The target was a transposase IS200-like domain-containing protein from Gammaproteobacteria, and the sequence used may represent just one domain of it.

Target sequence: MIRRSSPRPLYHITSRGDRREDSYRADGDRRMFLSLLADVCERFNWWGHAYCLMTNHYHLLMETPDGNLSKGMRHLNGVYTQRVNDVHSRCGHVFQGRYKAIIVQEEAYLKELARYIVLDPVRAQMVSQPEDWPWSSFRGTSHIGKIVYRT

Starting binder, an 86-residue minibinder with four helices: MSEKEKPLKLLAAQIQVAAFDLGYTDAEKKKKAKEFKKYMKENNLSLDEVKEELEKNREEVKKRQPEDLDYWDEQISEAIEYIEKA

Computed backbone of the complex, before any changes:
Amino acid sequence: MIRRSSPRPLYHITSRGDRREDSYRADGDRRMFLSLLADVCERFNWWGHAYCLMTNHYHLLMETPDGNLSKGMRHLNGVYTQRVNDVHSRCGHVFQGRYKAIIVQEEAYLKELARYIVLDPVRAQMVSQPEDWPWSSFRGTSHIGKIVYRT
Amino acid sequence: MSEKEKPLKLLAAQIQVAAFDLGYTDAEKKKKAKEFKKYMKENNLSLDEVKEELEKNREEVKKRQPEDLDYWDEQISEAIEYIEKA
Repeated sequence: MIRRSSPRPLYHITSRGDRREDSYRADGDRRMFLSLLADVCERFNWWGHAYCLMTNHYHLLMETPDGNLSKGMRHLNGVYTQRVNDVHSRCGHVFQGRYKAIIVQEEAYLKELARYIVLDPVRAQMVSQPEDWPWSSFRGTSHIGKIVYRT
Repeated sequence: MSEKEKPLKLLAAQIQVAAFDLGYTDAEKKKKAKEFKKYMKENNLSLDEVKEELEKNREEVKKRQPEDLDYWDEQISEAIEYIEKA
């Protein structure tokens, strides 16, 4: 039995979610993505610690206590693709279809890692200050539903 | 050695996050590598110590995500090369 106070399964997840054509409708698509992420967190018992939706990719910092990362990501990407295709009268892939997720061992640094992720728009020179980017958890977690940022 | 544990573990985690940022250009990777090198200097951390700490992260990847280990190795090796050249 490996249930201890040792590291919880915490993942840094990245994927390319936007296409150039979709970027001028990206605000509605980003709101849809975040709503679906909240549904996934509830359905799969995920704990969201940070997110940042860039122009052509995203970063998530997610805890998956039930070991169901791949099932939850399949649901998120599949439903998002279906909804975006329906909204825009398109078919085929909206995302690249692949994500990369790497376990993060050090839960003690959740705040520092979360801050690193939400500062990506500043590092990318998209905004001057992180609060100017509405598509990250910097402004708070108001629309993901099940966000646990416990310190 | 263990007095360096907290800054070393934080740096290793940040290197891993940066290595998997799909949006970085070569110039951005170089800039980030210089920042990592500065952090190492400020905290008296050697690259060998950083690599050793990353091996601990690798063991967790091997245990929980064996199918991603080759990709992990590729990305981390690239990140270390950027840091070495910084």

The site spanned target strands, including H12, T14, R16, H59 and the stretch from K100 to I103, a loop leading to Y109, and a helical surface from E112 to A124. All structures and outcomes here were predicted by computation, and none was checked by experiment.

Each mutant was built from and compared with the reference, the best design so far. Substitutions always refer to the binder.

## Mutant 1: E5S/Q65K

Binder E5, in the first helix, only grazed target Y109, while Q65, in a loop, hydrogen-bonded to the backbone of target A101 and I103. The mutant came out far behind in the prediction, with no reliable binding position. A glutamine amide can both donate and accept hydrogen bonds along a strand edge, whereas lysine only donates. That was a plausible cause, though E5S could have contributed.

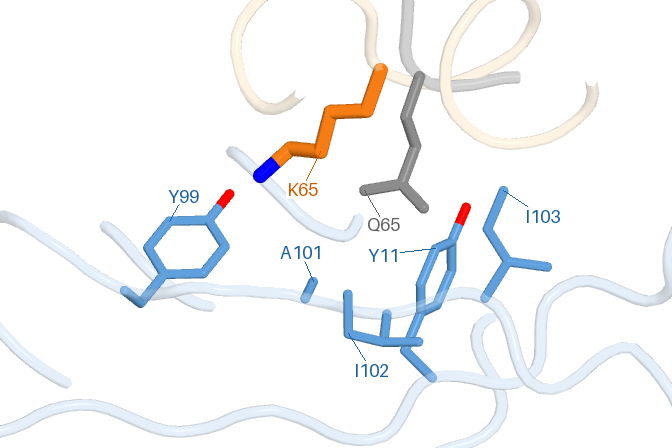
Q65K near target A101, I102 and I103, with the old side chain gray, the new one orange and target residues blue. The close-ups each come from a single predicted structure, whose polar contacts are dashed; some don't hold up in repeat predictions, and the text doesn't count them.

## Mutant 2: Q65G

Here the glutamine that bonded to the target's strand was replaced on its own. This too landed far behind the reference, and the model could not place the binder with confidence. Glycine has no side chain and loosens a loop, so the lost bonds, the added flexibility or both were probably responsible.

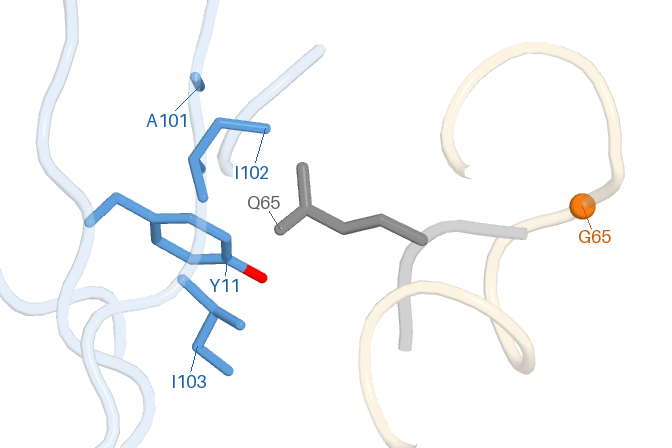
Q65G beside target Y11, A101, I102 and I103.

## Mutant 3: Y24D

Binder Y24, in the loop after the first helix, made only faint contact with target D120 and R123. The mutant came out ahead in the prediction and became the reference. D24 formed salt bridges with target R16 and R19, and further bridges appeared from binder D21 to R16 and binder K6 to target E112. A carboxylate likely suited these arginines better than a loosely engaged aromatic ring.

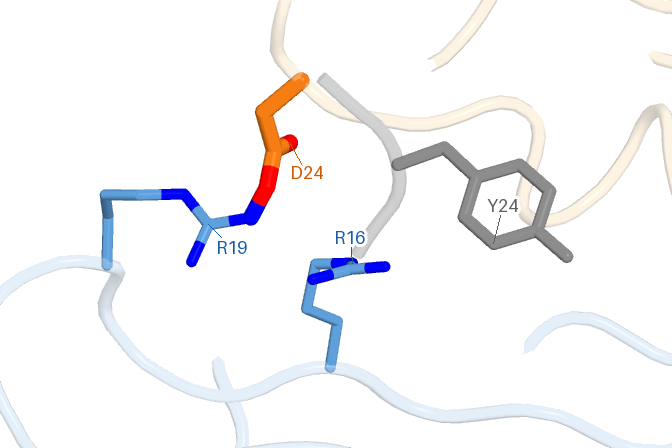
Y24D with target R16 and R19.

## Mutant 4: K9P/A13M/D21E/W72S

In the first helix, binder K9 rested against target Y109 and A13 against L113. Binder D21 bridged to R16 and hydrogen-bonded to H57 and H59, and W72, in the fourth helix, lay against I102. The prediction put this combination behind.

The binder shifted: P9 still met Y109, M13 touched V104 instead of L113, E21 lost the polar bonds, and S72 had no lasting contact. Proline may have distorted the helix, and serine offered little to cover I102, but the effects could not be separated.

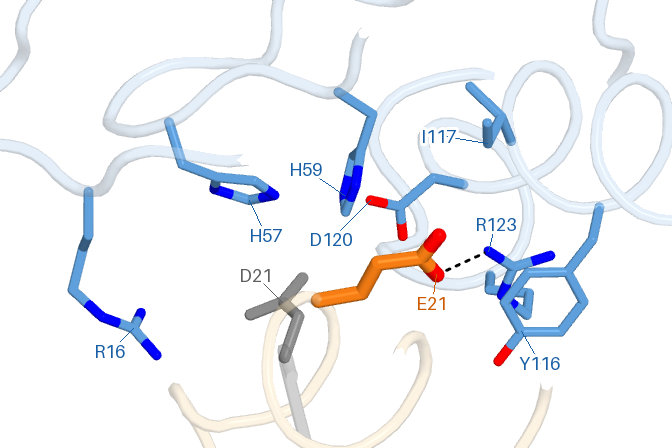
D21E among target R16, H57, H59 and D120.

## Mutant 5: K6Q/F36H

Binder K6 leaned on target Y109 and paired with E112, while F36, in the second helix, brushed Y116. The pair fell behind in the prediction. Q6 scarcely reached A108 and Y109, and H36 made no consistent contact. As the binder moved, its A13 and V17 lost touch with target L113 and Y116, respectively. Smaller, polar side chains may have seated it less well on this largely nonpolar surface.

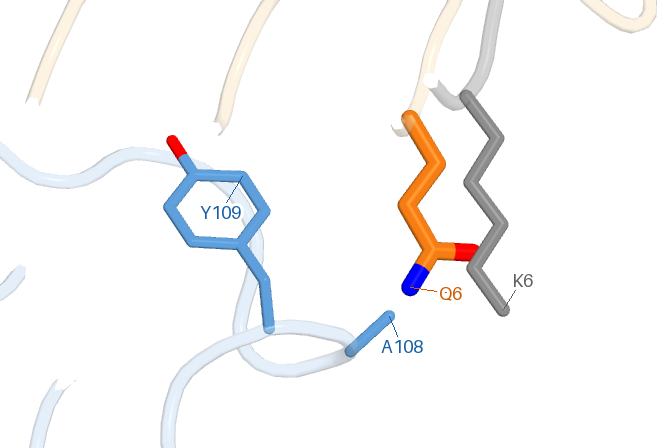
K6Q near target A108 and Y109.

## Mutant 6: K9E/K31A/N57D/V61R

Binder K9 contacted target Y109, and K31 lightly touched R123 and Q125. In the third helix, N57 made a backbone hydrogen bond to Q105, and V61 sat against I102. The result was far behind, with no dependable model of the complex. E9 could have been repelled by target E106, and R61 put a bulky charge where valine had met a hydrophobic side chain, but neither was tried alone.

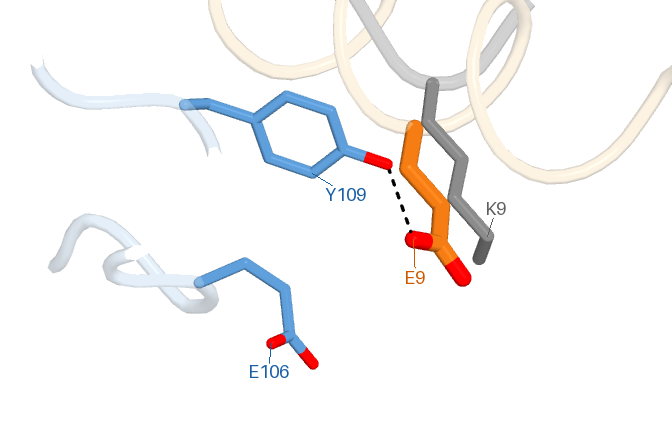
K9E beside target E106 and Y109.

## Mutant 7: A18F/Q65M

Binder A18 was in marginal contact with target Y116. Q65 nestled against Y11 and I102 while bonding to the backbone of A101 and I103. This mutant also finished far behind in the prediction, and its placement was uncertain. Methionine resembles glutamine in size but lacks the amide, again suggesting that those hydrogen bonds mattered. Crowding by F18 was another possibility.

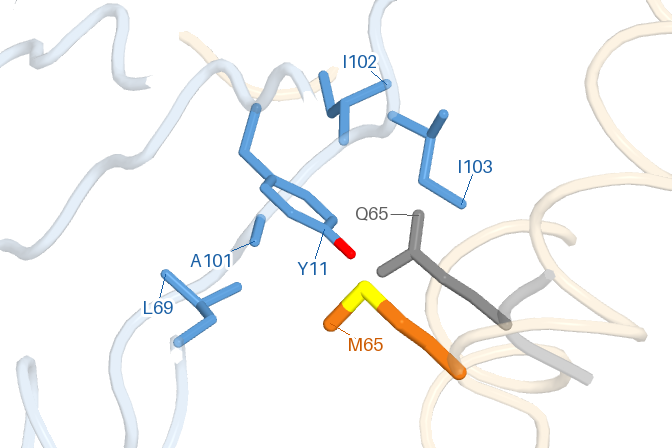
Q65M with target Y11, A101, I102 and I103.

## Mutant 8: Q14M

Binder Q14, in the first helix, lay against target Y116. This single substitution left the design far behind the reference, without a trustworthy binding position. Methionine often sits well beside aromatic rings, and the contacts did not explain the drop.

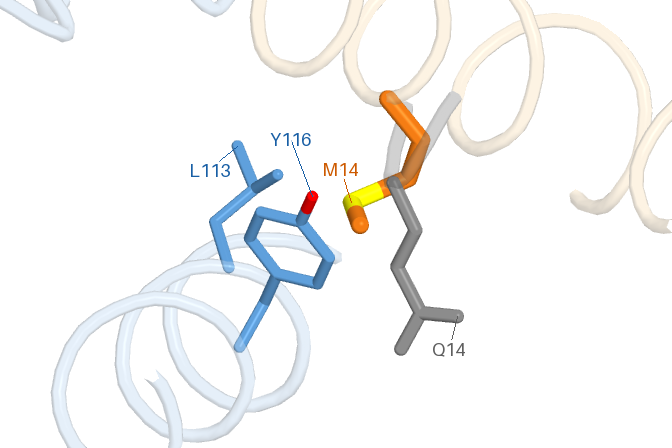
Q14M next to target L113 and Y116.

## Mutant 9: K9Y/D21L/D24Q/W72L

Binder K9 touched target Y109, and W72 touched I102. D21 and D24 both bridged to R16, with D21 also bonding to H57 and H59 and D24 to R19. In the prediction, the mutant trailed far behind, and no convincing complex emerged. Removing both carboxylates beside the arginines was a likely cost, although the other two substitutions clouded that reading.

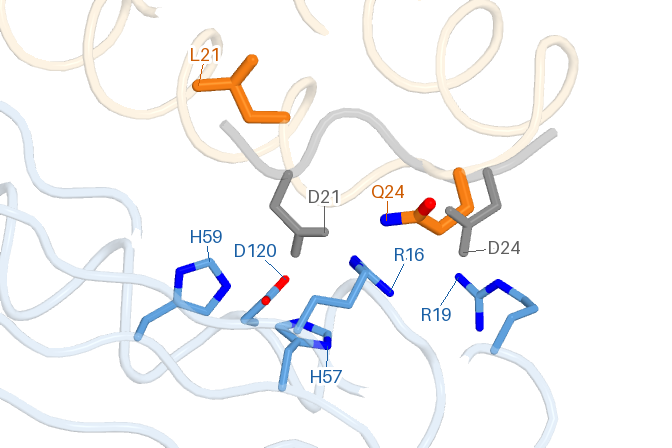
D21L and D24Q near target R16, R19, H57 and H59.

## Mutant 10: K9R/D24F

These substitutions replaced the binder lysine against target Y109 and the aspartate paired with R16 and R19. The mutant came out behind. R9 kept the Y109 contact and gained a salt bridge to E106, but F24 lay against D120, away from the arginines. The bridges from binder K6 and D21 also vanished. An aromatic ring at position 24 seemed to undo what Y24D had gained.

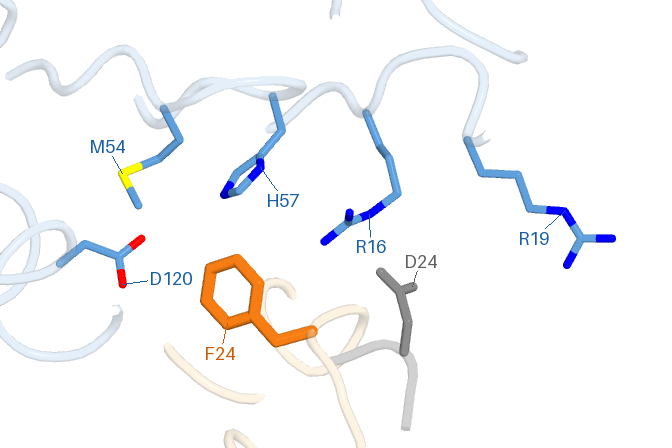
D24F with target R16, R19 and D120.

## Mutant 11: D21S/E60L

Binder D21 bonded to target R16, H57 and H59, but also sat near the like charge of D120. E60, in the third helix, rested on I103 and Q105. Together the substitutions moved ahead in the prediction, giving a new reference.

S21 only skimmed H59, and L60 kept the same neighbors as the glutamate. Binder L22 gained contact with target T14, and binder K32 bridged to D120, while N57 let go of Q105. Relief of charge repulsion, a more hydrophobic partner for I103, or both may have outweighed the lost bonds.

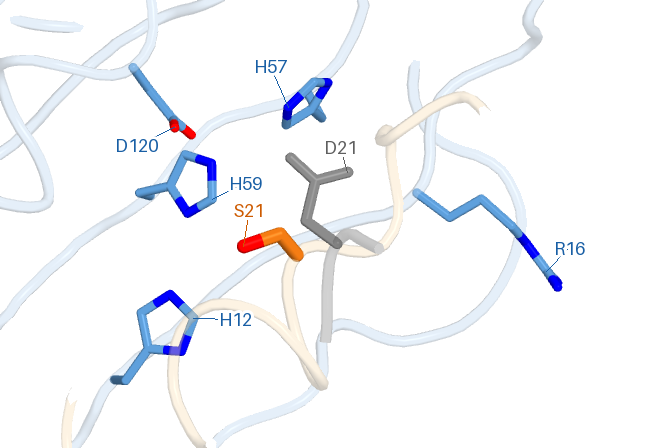
D21S among target R16, H57, H59 and D120.

## Mutant 12: Q14M

The substitution was repeated on the new reference, where binder Q14 still touched target Y116. Once more it came out far behind. The binder adopted a different position, with M14 against I102. Methionine may have favored a competing hydrophobic contact, or glutamine may have helped set the helix's orientation.

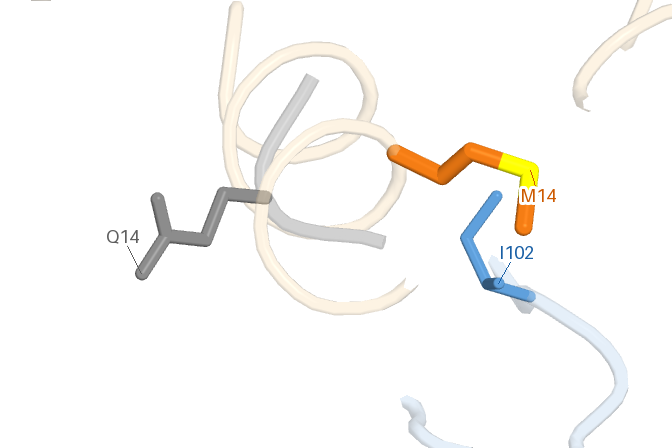
Q14M with target I102.

## Mutant 13: F20T/W72Y

Binder F20, at the end of the first helix, contacted target I102, which W72 now only just reached. The prediction placed this mutant ahead, and both substitutions were kept. T20 and Y72 each lay against I102, and binder L22 gained a backbone hydrogen bond to target T14. Smaller side chains may have let the binder settle closer to the strands, though neither could be credited alone.

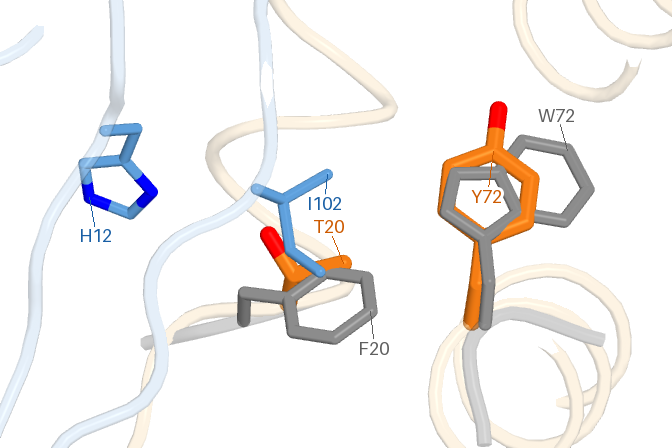
F20T and W72Y beside target H12 and I102.

## Mutant 14: D68E

Binder D68, in the fourth helix, was at the edge of contact with target K100, A101 and I102. The mutant came out about level in the prediction and was not kept. The longer glutamate formed salt bridges with R98 and K100 and touched I102. Exposed charge pairs often yield little because water competes for them, which may have applied here.

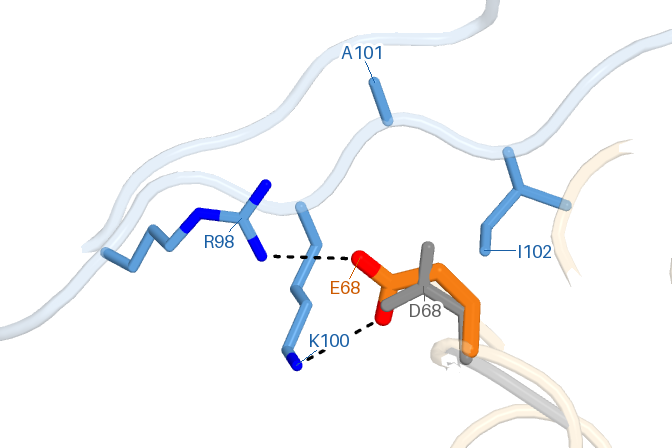
D68E near target R98, K100, A101 and I102.

## Mutant 15: K9R/L10H/Q14P/E28D

Binder K9 touched target E106 and Y109, L10 touched Y109 and E112, and Q14 met Y116. E28, in the second helix, rested against A124. The combination fell far behind the reference.

R9, H10 and P14 all still reached the target, but D28 left A124, the binder shifted, and its L22 lost contact with target T14, S15 and K100. A proline in the middle of the first helix was a reasonable suspect, though not isolated.

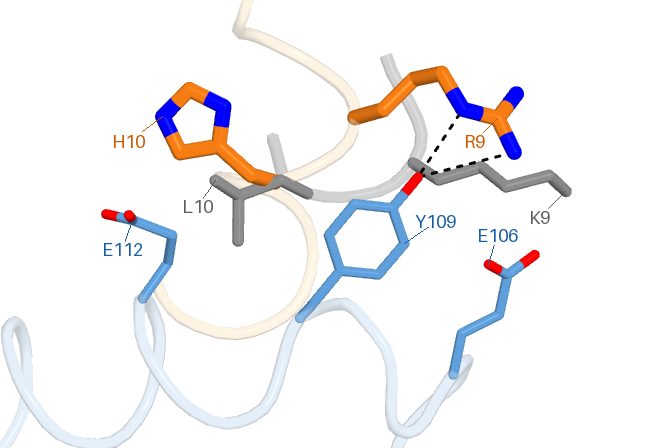
K9R and L10H with target E106, Y109 and E112.

## Mutant 16: K9A/F36W

Binder K9 lay along target E106 and Y109, and F36 now sat against Y116. This pair ended far behind in the prediction. A9 retained only Y109, and W36 hardly touched Y116. Binder E28 lost its contact with A124, and K32 its bridge to D120. The larger ring may have displaced the second helix, while alanine gave up lysine's reach and charge.

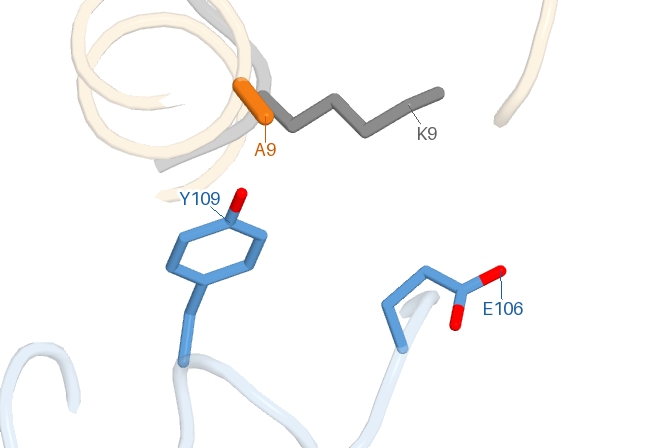
K9A beside target E106 and Y109.

## Mutant 17: K6F/Q16V/R64E/D68E

Binder K6 touched target Y109, while Q16 contacted I102 and hydrogen-bonded to the backbone of I103. R64 leaned on I103, and D68 loosely approached K100 through I102. The mutant came out ahead in the prediction and became the reference.

F6 spread across A108, Y109 and E112. V16 lost the hydrogen bond, E64 stayed against I103, and E68 bridged to K100. Binder K9 also paired with target E107, and T20 bonded to H12. Broader coverage by phenylalanine was a plausible contributor, but only D68E had been tried alone, with no clear effect.

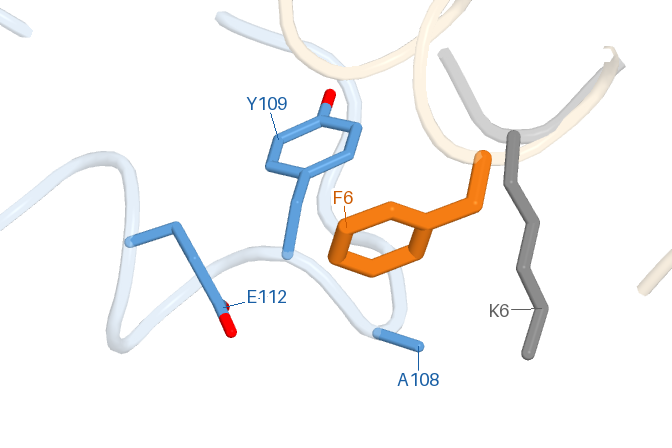
K6F with target A108, Y109 and E112.

## The best design

Mutant 17 was the best overall, far ahead of the start in the prediction and with a confidently modelled interface. It carried K6F/Q16V/F20T/D21S/Y24D/E60L/R64E/D68E/W72Y.

Final sequence: MSEKEFPLKLLAAQIVVAATSLGDTDAEKKKKAKEFKKYMKENNLSLDEVKEELEKNRELVKKEQPEELDYYDEQISEAIEYIEKA

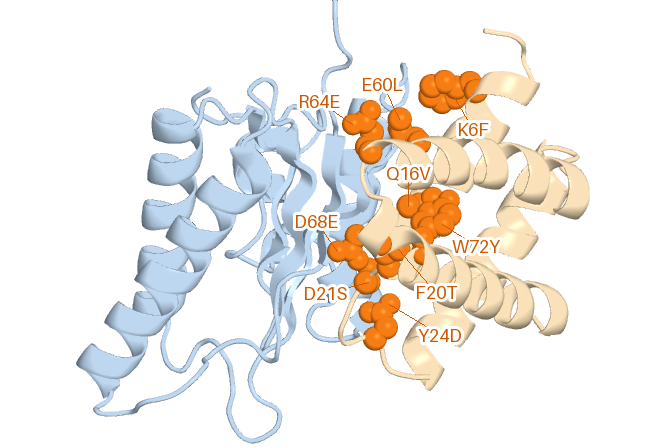
The final complex, with the target pale blue, the binder pale orange and side chains that differ from the start as orange spheres.

## What the target wanted

The predictions favored glutamine at binder position 65, bonding to the backbone of target A101 and I103, and at position 14, against Y116. Every mutant that replaced either fell far behind. Around them, the preferred surface was largely nonpolar: binder F6, L10, A13, V17 and F36 covered the target from Y109 to I117, while L60, Y71 and Y72 covered I102 and I103. Smaller polar residues at 20 and 21 accompanied gains and a closer fit of L22 against target T14.

Charges were favored where they complemented the target, as with binder K9 near E107 and K32 near D120. Aspartate at 24 did better than aromatic residues, although its arginine bridges were not among the final contacts. Extra salt bridges alone did not ensure a gain.

The predictions argued against methionine at 14 and, less certainly because other substitutions came with them, against proline in the first helix, replacing K9 or F36, and removing both loop carboxylates at once.